The binder covered a helical surface of a bacterial glutaredoxin, where a hydrophobic patch of isoleucine, valine and tyrosine lay between a cluster of serines and an acidic rim.

Target sequence: MDTTQQRIIDIVKNNNVVLFVKGTEQLPMCGFSSSAISILRACGVENIFTFNVEDENVRQGIREYSNFPTFPQLYVKGEFIGGSDIMVEMYENGELQKVLNA

Starting binder sequence: SREEEIDRFLEELRRTNPVLARLFRRLESGRLPERRARASRRLVLVILRDKLRAYLRGAGVSEEEVERLARRKARAFLRRHFGYADV

Computed backbone of the complex, before any changes:
Amino acid sequence: MDTTQQRIIDIVKNNNVVLFVKGTEQLPMCGFSSSAISILRACGVENIFTFNVEDENVRQGIREYSNFPTFPQLYVKGEFIGGSDIMVEMYENGELQKVLNA
Amino acid sequence: SREEEIDRFLEELRRTNPVLARLFRRLESGRLPERRARASRRLVLVILRDKLRAYLRGAGVSEEEVERLARRKARAFLRRHFGYADV
Repeated sequence: MDTTQQRIIDIVKNNNVVLFVKGTEQLPMCGFSSSAISILRACGVENIFTFNVEDENVRQGIREYSNFPTFPQLYVKGEFIGGSDIMVEMYENGELQKVLNA
Repeated sequence: SREEEIDRFLEELRRTNPVLARLFRRLESGRLPERRARASRRLVLVILRDKLRAYLRGAGVSEEEVERLARRKARAFLRRHFGYADV
């Protein structure tokens, strides 16, 4: 039985705002991921569950789960929202703030 | 000096951070309606401040000074590029 997909489901269902990021302990979070955190802070989000996914098998599981090839990946109330480009566009038009407050 | 180091860091960050680079290009185009441009400038400010805070903490700067420098230098940098008093 594949537990990776179940772990991903559990994470996104049990946390209101989830951000999956790619990095390691020796290489800090990339500019896309750190900027995504800053965008969420600009929306007033205080409890961001940031998961730094170091295991490539888990990273691939997340890409398959969302059908989205890159990191970061934002989930709100269990629903996949997008990556940093989508977050910027949604912030600029007010939609990100609505999703985070709904 | 610390001030010159921060200015160099912010210039490099503007060029190398892909989200900042995109935001600067959009703002510099002059094509954004003012409401969206204001939102984009706020994102620039927040990103610059957060990255500068992390940089200064890594350099051993005290929390009081980190907050003061990050706020002041990020705002000054944004004003230099876009010239708006409400930044």

All structures and binding changes described here came from computer predictions, not from experiments.

The binder's helix 2 met target Gly31 and Phe32 and reached the acidic Asp85, Glu89 and Glu92. Helix 3 ran from target Glu92, across Ile39, Val88 and Tyr91, to Ser34, Ser35, Ser38 and Arg41. Every mutation below was made in the binder and judged against the parent, the best design up to that point.

## R42Q and I47F

In helix 3, Arg42 hydrogen-bonded to target Tyr91, and Ile47 packed against target Ser35. With R42Q and I47F, predicted affinity fell sharply. Phe47 spread onto target Ser38 and Ile39, while Gln42 only grazed Tyr91. The lost hydrogen bond or the bulky ring could have been responsible.

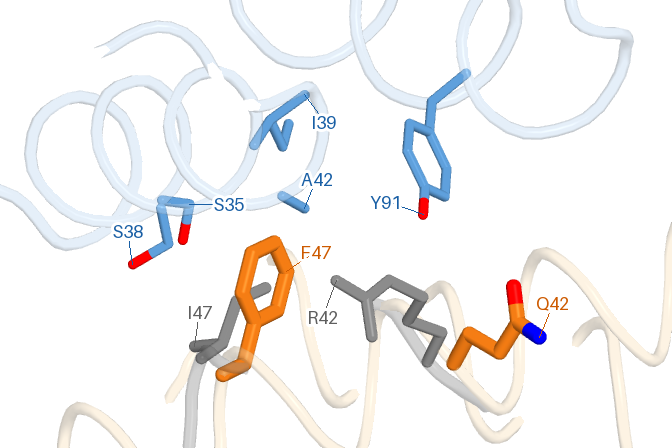
I47F and R42Q near target Ser35, Ser38, Ile39 and Tyr91, with old side chains gray, new ones orange and target residues blue. Here and below, any dashes link polar atoms that lie close in one sampled model; the discussion ignores those that don't recur across predictions.

## P18L and L43I

P18L replaced a helix 2 proline resting on target Gly31 and Phe32, and L43I altered the leucine covering target Ile39, Val88 and Tyr91. The variant ranked far lower, and no reliable binding pose emerged. Isoleucine branches nearer the backbone than leucine, so shape may have mattered as much as hydrophobicity.

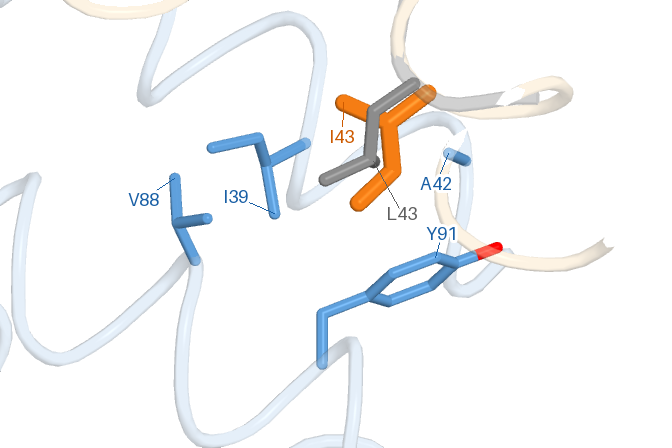
L43I beside target Ile39, Val88 and Tyr91.

## L32M and L48M

L32M, in a loop, and L48M, in helix 3, changed leucines with no consistent target contact. The modelled interaction got stronger, and this variant became the parent. Met32 brushed target Glu92 and Met48 stayed off the interface, so the contacts offered little explanation.

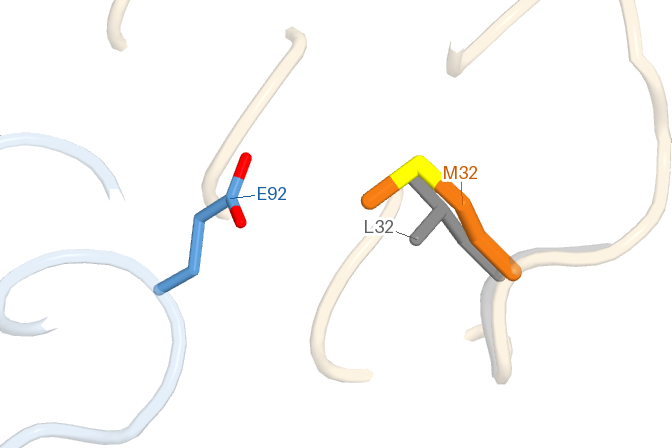
L32M beside target Glu92.

## R22F and R42K

Arg22 in helix 2 formed a salt bridge with target Asp85, while Arg42 now only skimmed target Tyr91. Together, R22F and R42K were predicted to be strongly deleterious. Phe22 packed on target Val88, and Lys42 remained marginal. Losing a positive charge beside the acidic rim was a plausible cost.

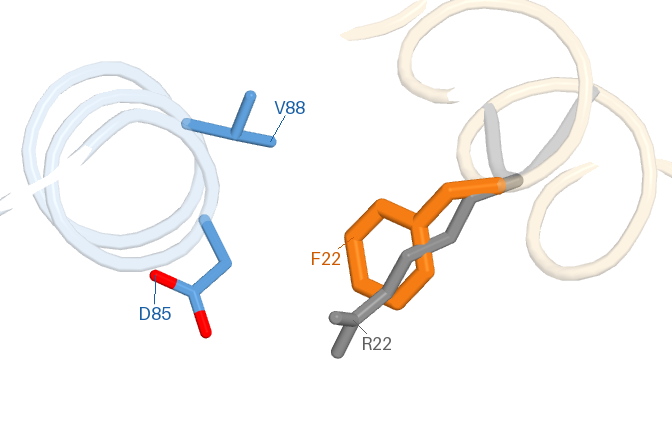
R22F with target Asp85 and Val88.

## S40A and F77V

S40A removed a helix 3 hydroxyl that hydrogen-bonded to target Glu92, and F77V shrank a helix 4 residue lacking steady target contact. Predicted affinity rose, and both mutations were kept. Ala40 touched Glu92 only lightly, and Val77 remained off the interface. Alanine favors helices, which may have outweighed the lost bond, though F77V could also have contributed.

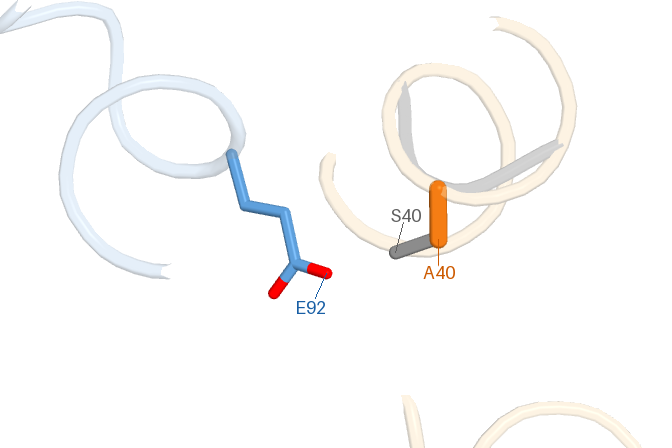
S40A next to target Glu92.

## A39L and A40S

A39L enlarged a helix 3 alanine lying against target Tyr91 and Glu92, while A40S restored serine where Ala40 grazed Glu92. The pair ranked lower. Ser40 regained its hydrogen bond, and Leu39 kept the alanine's partners. Leucine may have crowded a close approach, or serine may have suited the helix less well.

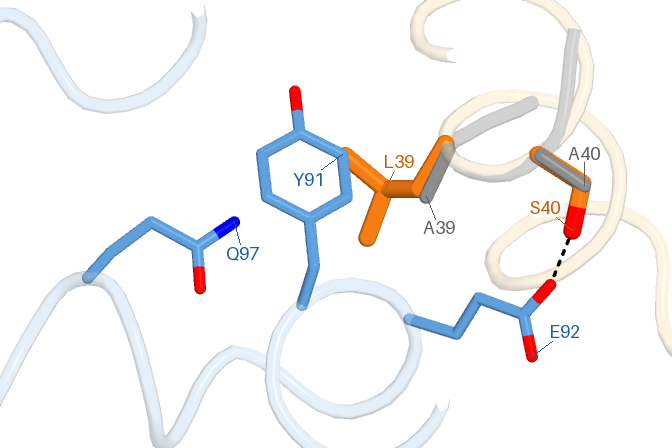
A39L and A40S near target Tyr91 and Glu92.

## A40R and V46A

Ala40 sat at the edge of target Glu92, and Val46 in helix 3 packed on target Ser38 and Ala42. A40R with V46A made the modelled interaction much weaker. Arg40 formed a salt bridge with Glu92, but the binder's Arg26 lost its own. Ala46 scarcely reached Ala42, and binder Ala39 and Ile47 lost packing. The new ion pair apparently could not offset a looser fit.

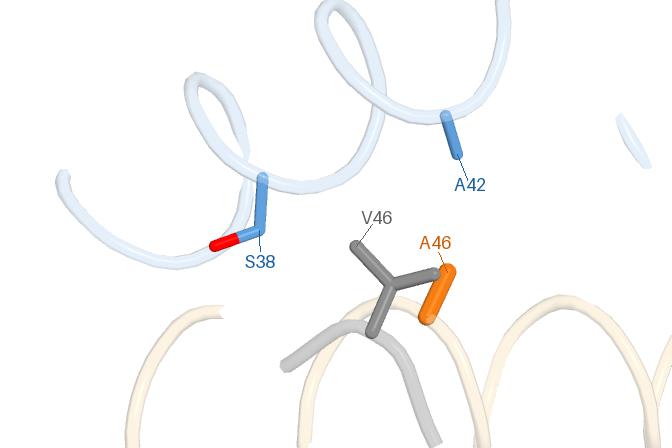
V46A opposite target Ser38 and Ala42.

## L23W and D50T

L23W changed a helix 2 leucine that lightly touched target Val88 and Glu92. D50T replaced a helix 3 aspartate that hydrogen-bonded to target Ser38 and formed a salt bridge with target Arg41. Predicted affinity dropped steeply, and the pose became uncertain. Threonine cannot supply that charge, and tryptophan may have been too large.

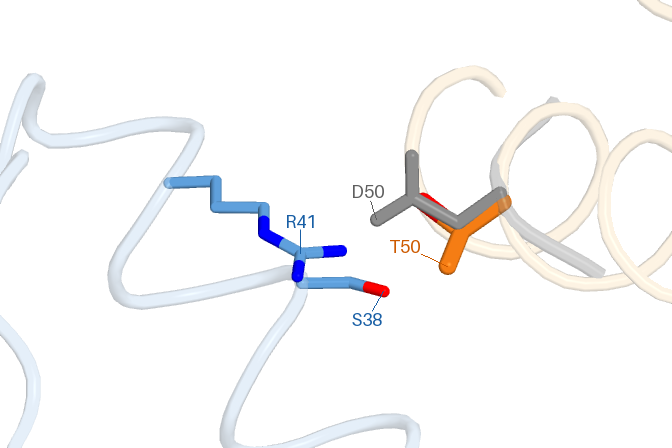
D50T, laid onto the parent's pose, with target Ser38 and Arg41.

## F24W and K51N

Phe24 in helix 2 had no stable target contact, whereas Lys51 in helix 3 hydrogen-bonded to target Ser34. F24W plus K51N was predicted to be beneficial and gave the new parent. Trp24 stayed off the interface, and Asn51 merely brushed Ser34. The lysine's bond seemed dispensable, but the contacts did not explain the gain.

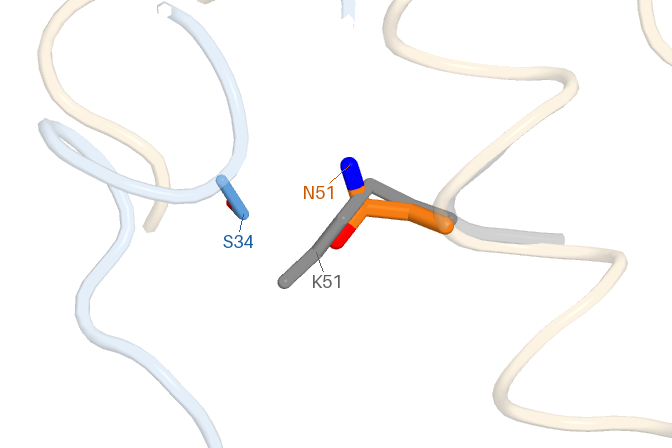
K51N beside target Ser34.

## P18V and I47Q

P18V and I47Q replaced the proline on target Gly31 and Phe32 and the isoleucine on target Ser35. This variant ranked far below the parent. Val18 retained only Phe32, while Gln47 hydrogen-bonded to Ser35 and reached target Ser38. Proline's compact ring may have fitted the glycine better, and glutamine's bond may not have repaid the cost of shedding water.

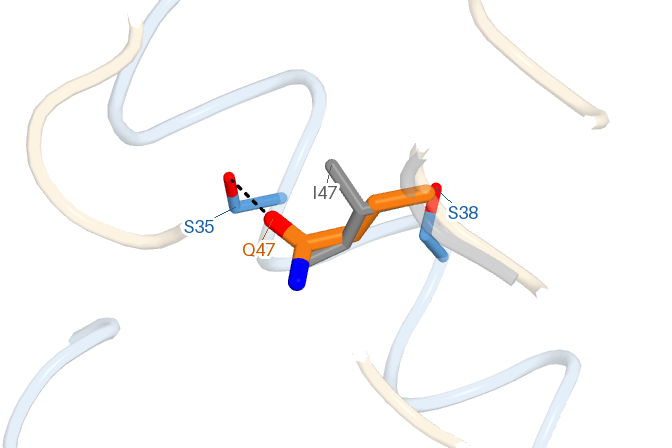
I47Q with target Ser35 and Ser38.

## L23F and V46I

Leu23 skimmed target Val88 and Glu92, and Val46 rested on target Ser38 and Ala42. When L23F and V46I enlarged both, predicted affinity fell. Phe23 packed on target Val88, Tyr91 and Glu92, and Ile46 added target Arg41. However, binder Pro18 left Gly31 and Leu43 left Val88, suggesting that the extra bulk displaced existing packing.

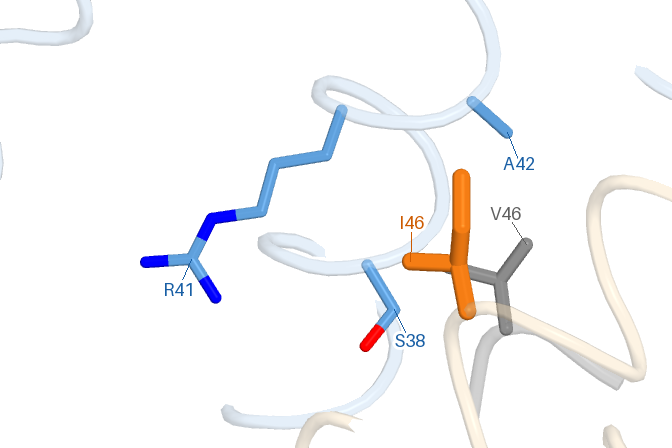
V46I against target Ser38, Arg41 and Ala42.

## M32H and L43W

M32H altered the loop methionine grazing target Glu92, and L43W replaced the leucine on target Ile39, Val88 and Tyr91. The combination was predicted to be highly deleterious, with no dependable pose. Tryptophan probably overfilled the space over the hydrophobic patch, although histidine's effect was not separated.

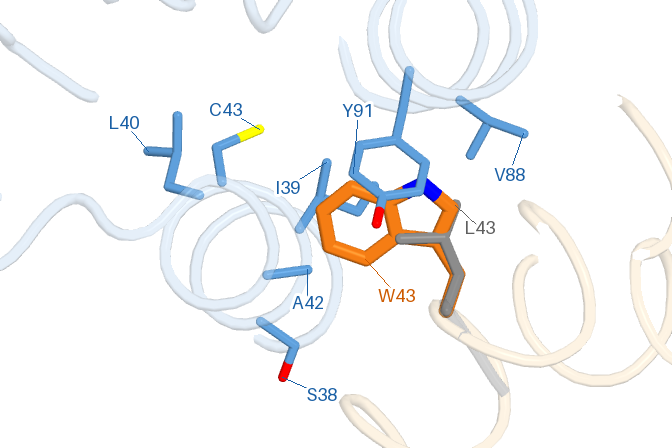
L43W, superimposed on the parent's pose, among target residues including Ile39, Val88 and Tyr91.

## P18T and A40D

Pro18 lay against target Gly31 and Phe32, and Ala40 just reached target Glu92. P18T and A40D lowered predicted affinity greatly, leaving the binder's placement unresolved. Aspartate would be expected to repel Glu92, and threonine may have matched proline's nonpolar contact poorly.

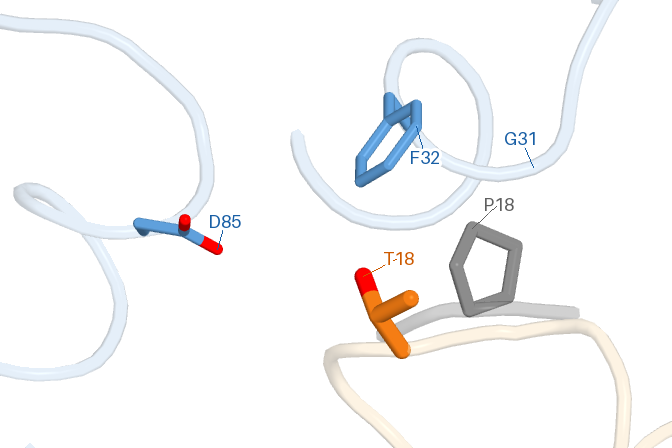
P18T near target Gly31, Phe32 and Asp85.

## I47L and D50Y

I47L reshaped the side chain on target Ser35, while D50Y replaced the partner of target Ser38 and Arg41. The modelled interaction weakened greatly. Leu47 packed on Ser35 and Ser38, and Tyr50 lay against target Ser34 and Ile37. This packing was probably a poor exchange for the aspartate's hydrogen bond and salt bridge.

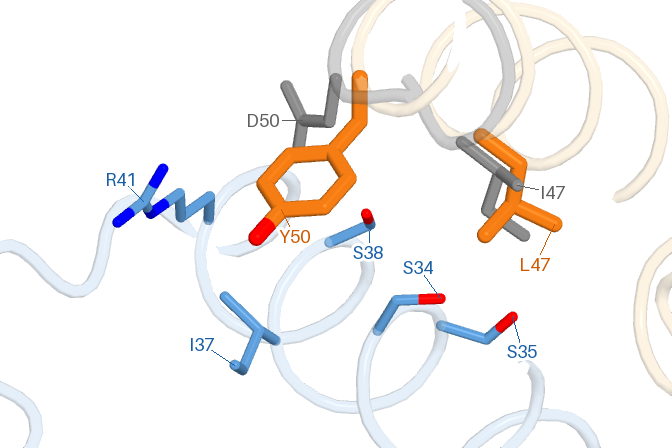
D50Y and I47L with target Ser34, Ser35, Ile37, Ser38 and Arg41.

## M32N and R42L

Both residues were peripheral, with Met32 brushing target Glu92 and Arg42 brushing target Ala42 and Tyr91. M32N with R42L ranked lower. Asn32 made no steady contact, and Leu42 barely met Tyr91. Such small contact changes left the cause unclear, though R42L did remove positive charge facing an acidic target.

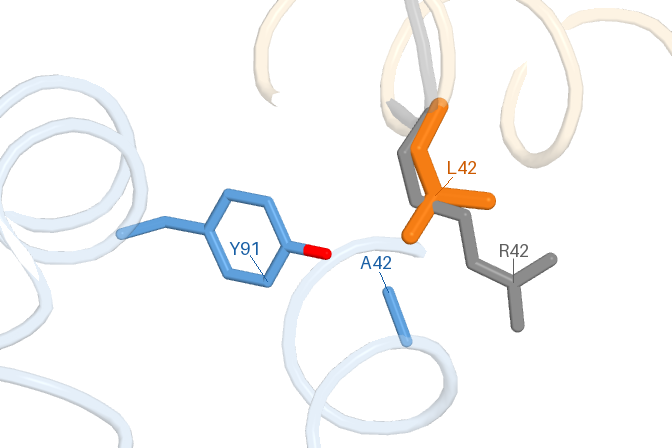
R42L near target Ala42 and Tyr91.

## L43E and D50N

L43E put a charge where leucine covered target Ile39, Val88 and Tyr91, and D50N neutralized the aspartate paired with target Ser38 and Arg41. Predicted affinity plunged, and no trustworthy pose was found. Burying a carboxylate is costly and asparagine cannot form a salt bridge, so either mutation might have sufficed.

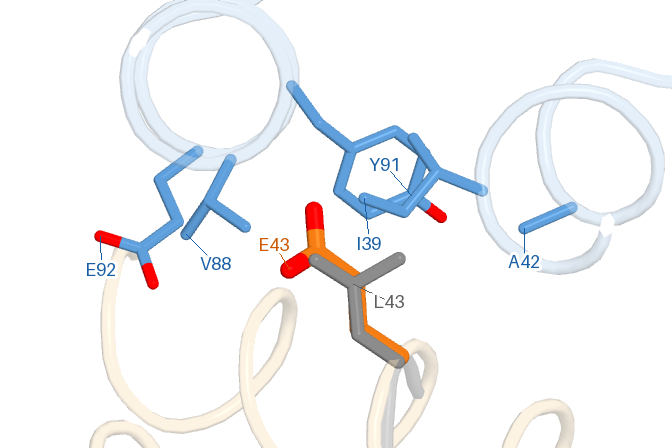
L43E, placed on the parent's pose, near target Ile39, Val88, Tyr91 and Glu92.

## V19Q and A39H

Val19 in helix 2 packed on target Phe32 and Ser35, and Ala39 on target Tyr91 and Glu92. The variant carrying V19Q and A39H ranked much lower. Gln19 left Phe32 and hydrogen-bonded to target Ser84 and Asp85, while His39 bonded to the backbone of Tyr91 and Glu92. Binder Pro18 lost Gly31 and Ile47 lost Ser35, so the larger polar side chains may have unseated the helices.

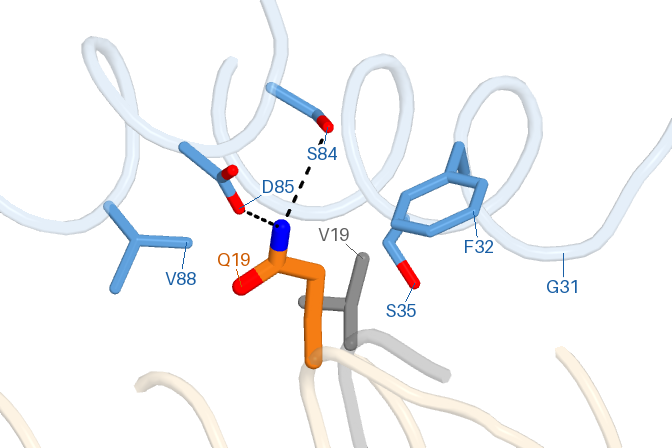
V19Q among target Phe32, Ser35, Ser84, Asp85 and Val88.

## What the predictions favor

The best design carried F24W, L32M, S40A, L48M, K51N and F77V. It ranked far above the start, with a confidently predicted interface.

Final binder sequence: SREEEIDRFLEELRRTNPVLARLWRRLESGRMPERRARAARRLVLVIMRDNLRAYLRGAGVSEEEVERLARRKARAVLRRHFGYADV

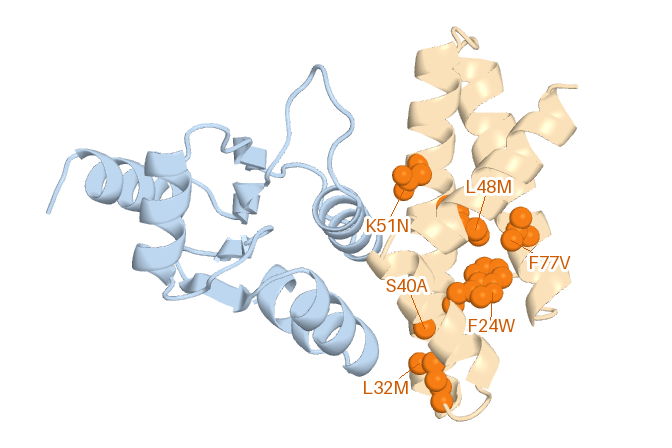
The final complex, with the target pale blue, the binder pale orange and side chains that differ from the start as orange spheres.

Because mutations came in pairs, individual preferences remain inferences. The predictions favored a closely fitted nonpolar core: leucine at binder position 43 over target Ile39, Val88 and Tyr91, flanked by a small Ala39 and by Val46 and Ile47. At target Gly31, Phe32 and Ser35, they favored the binder's compact Pro18 and Val19, with Asn17 hydrogen-bonding to Ser35.

Around that core, the models favored complementary charges: binder Asp50 at target Ser38 and Arg41, and binder Arg26 and Arg36 at target Glu92. Keeping the binder's Arg22 and Arg42 also looked prudent, although neither made a firm contact in the final model.

Gains came from peripheral or noncontacting positions, and alanine was favored at binder position 40 despite losing a hydrogen bond. The predictions argued against resizing or adding polarity to the core, removing the charge of Asp50, placing an acid beside target Glu92, and adding contacts at the expense of existing packing.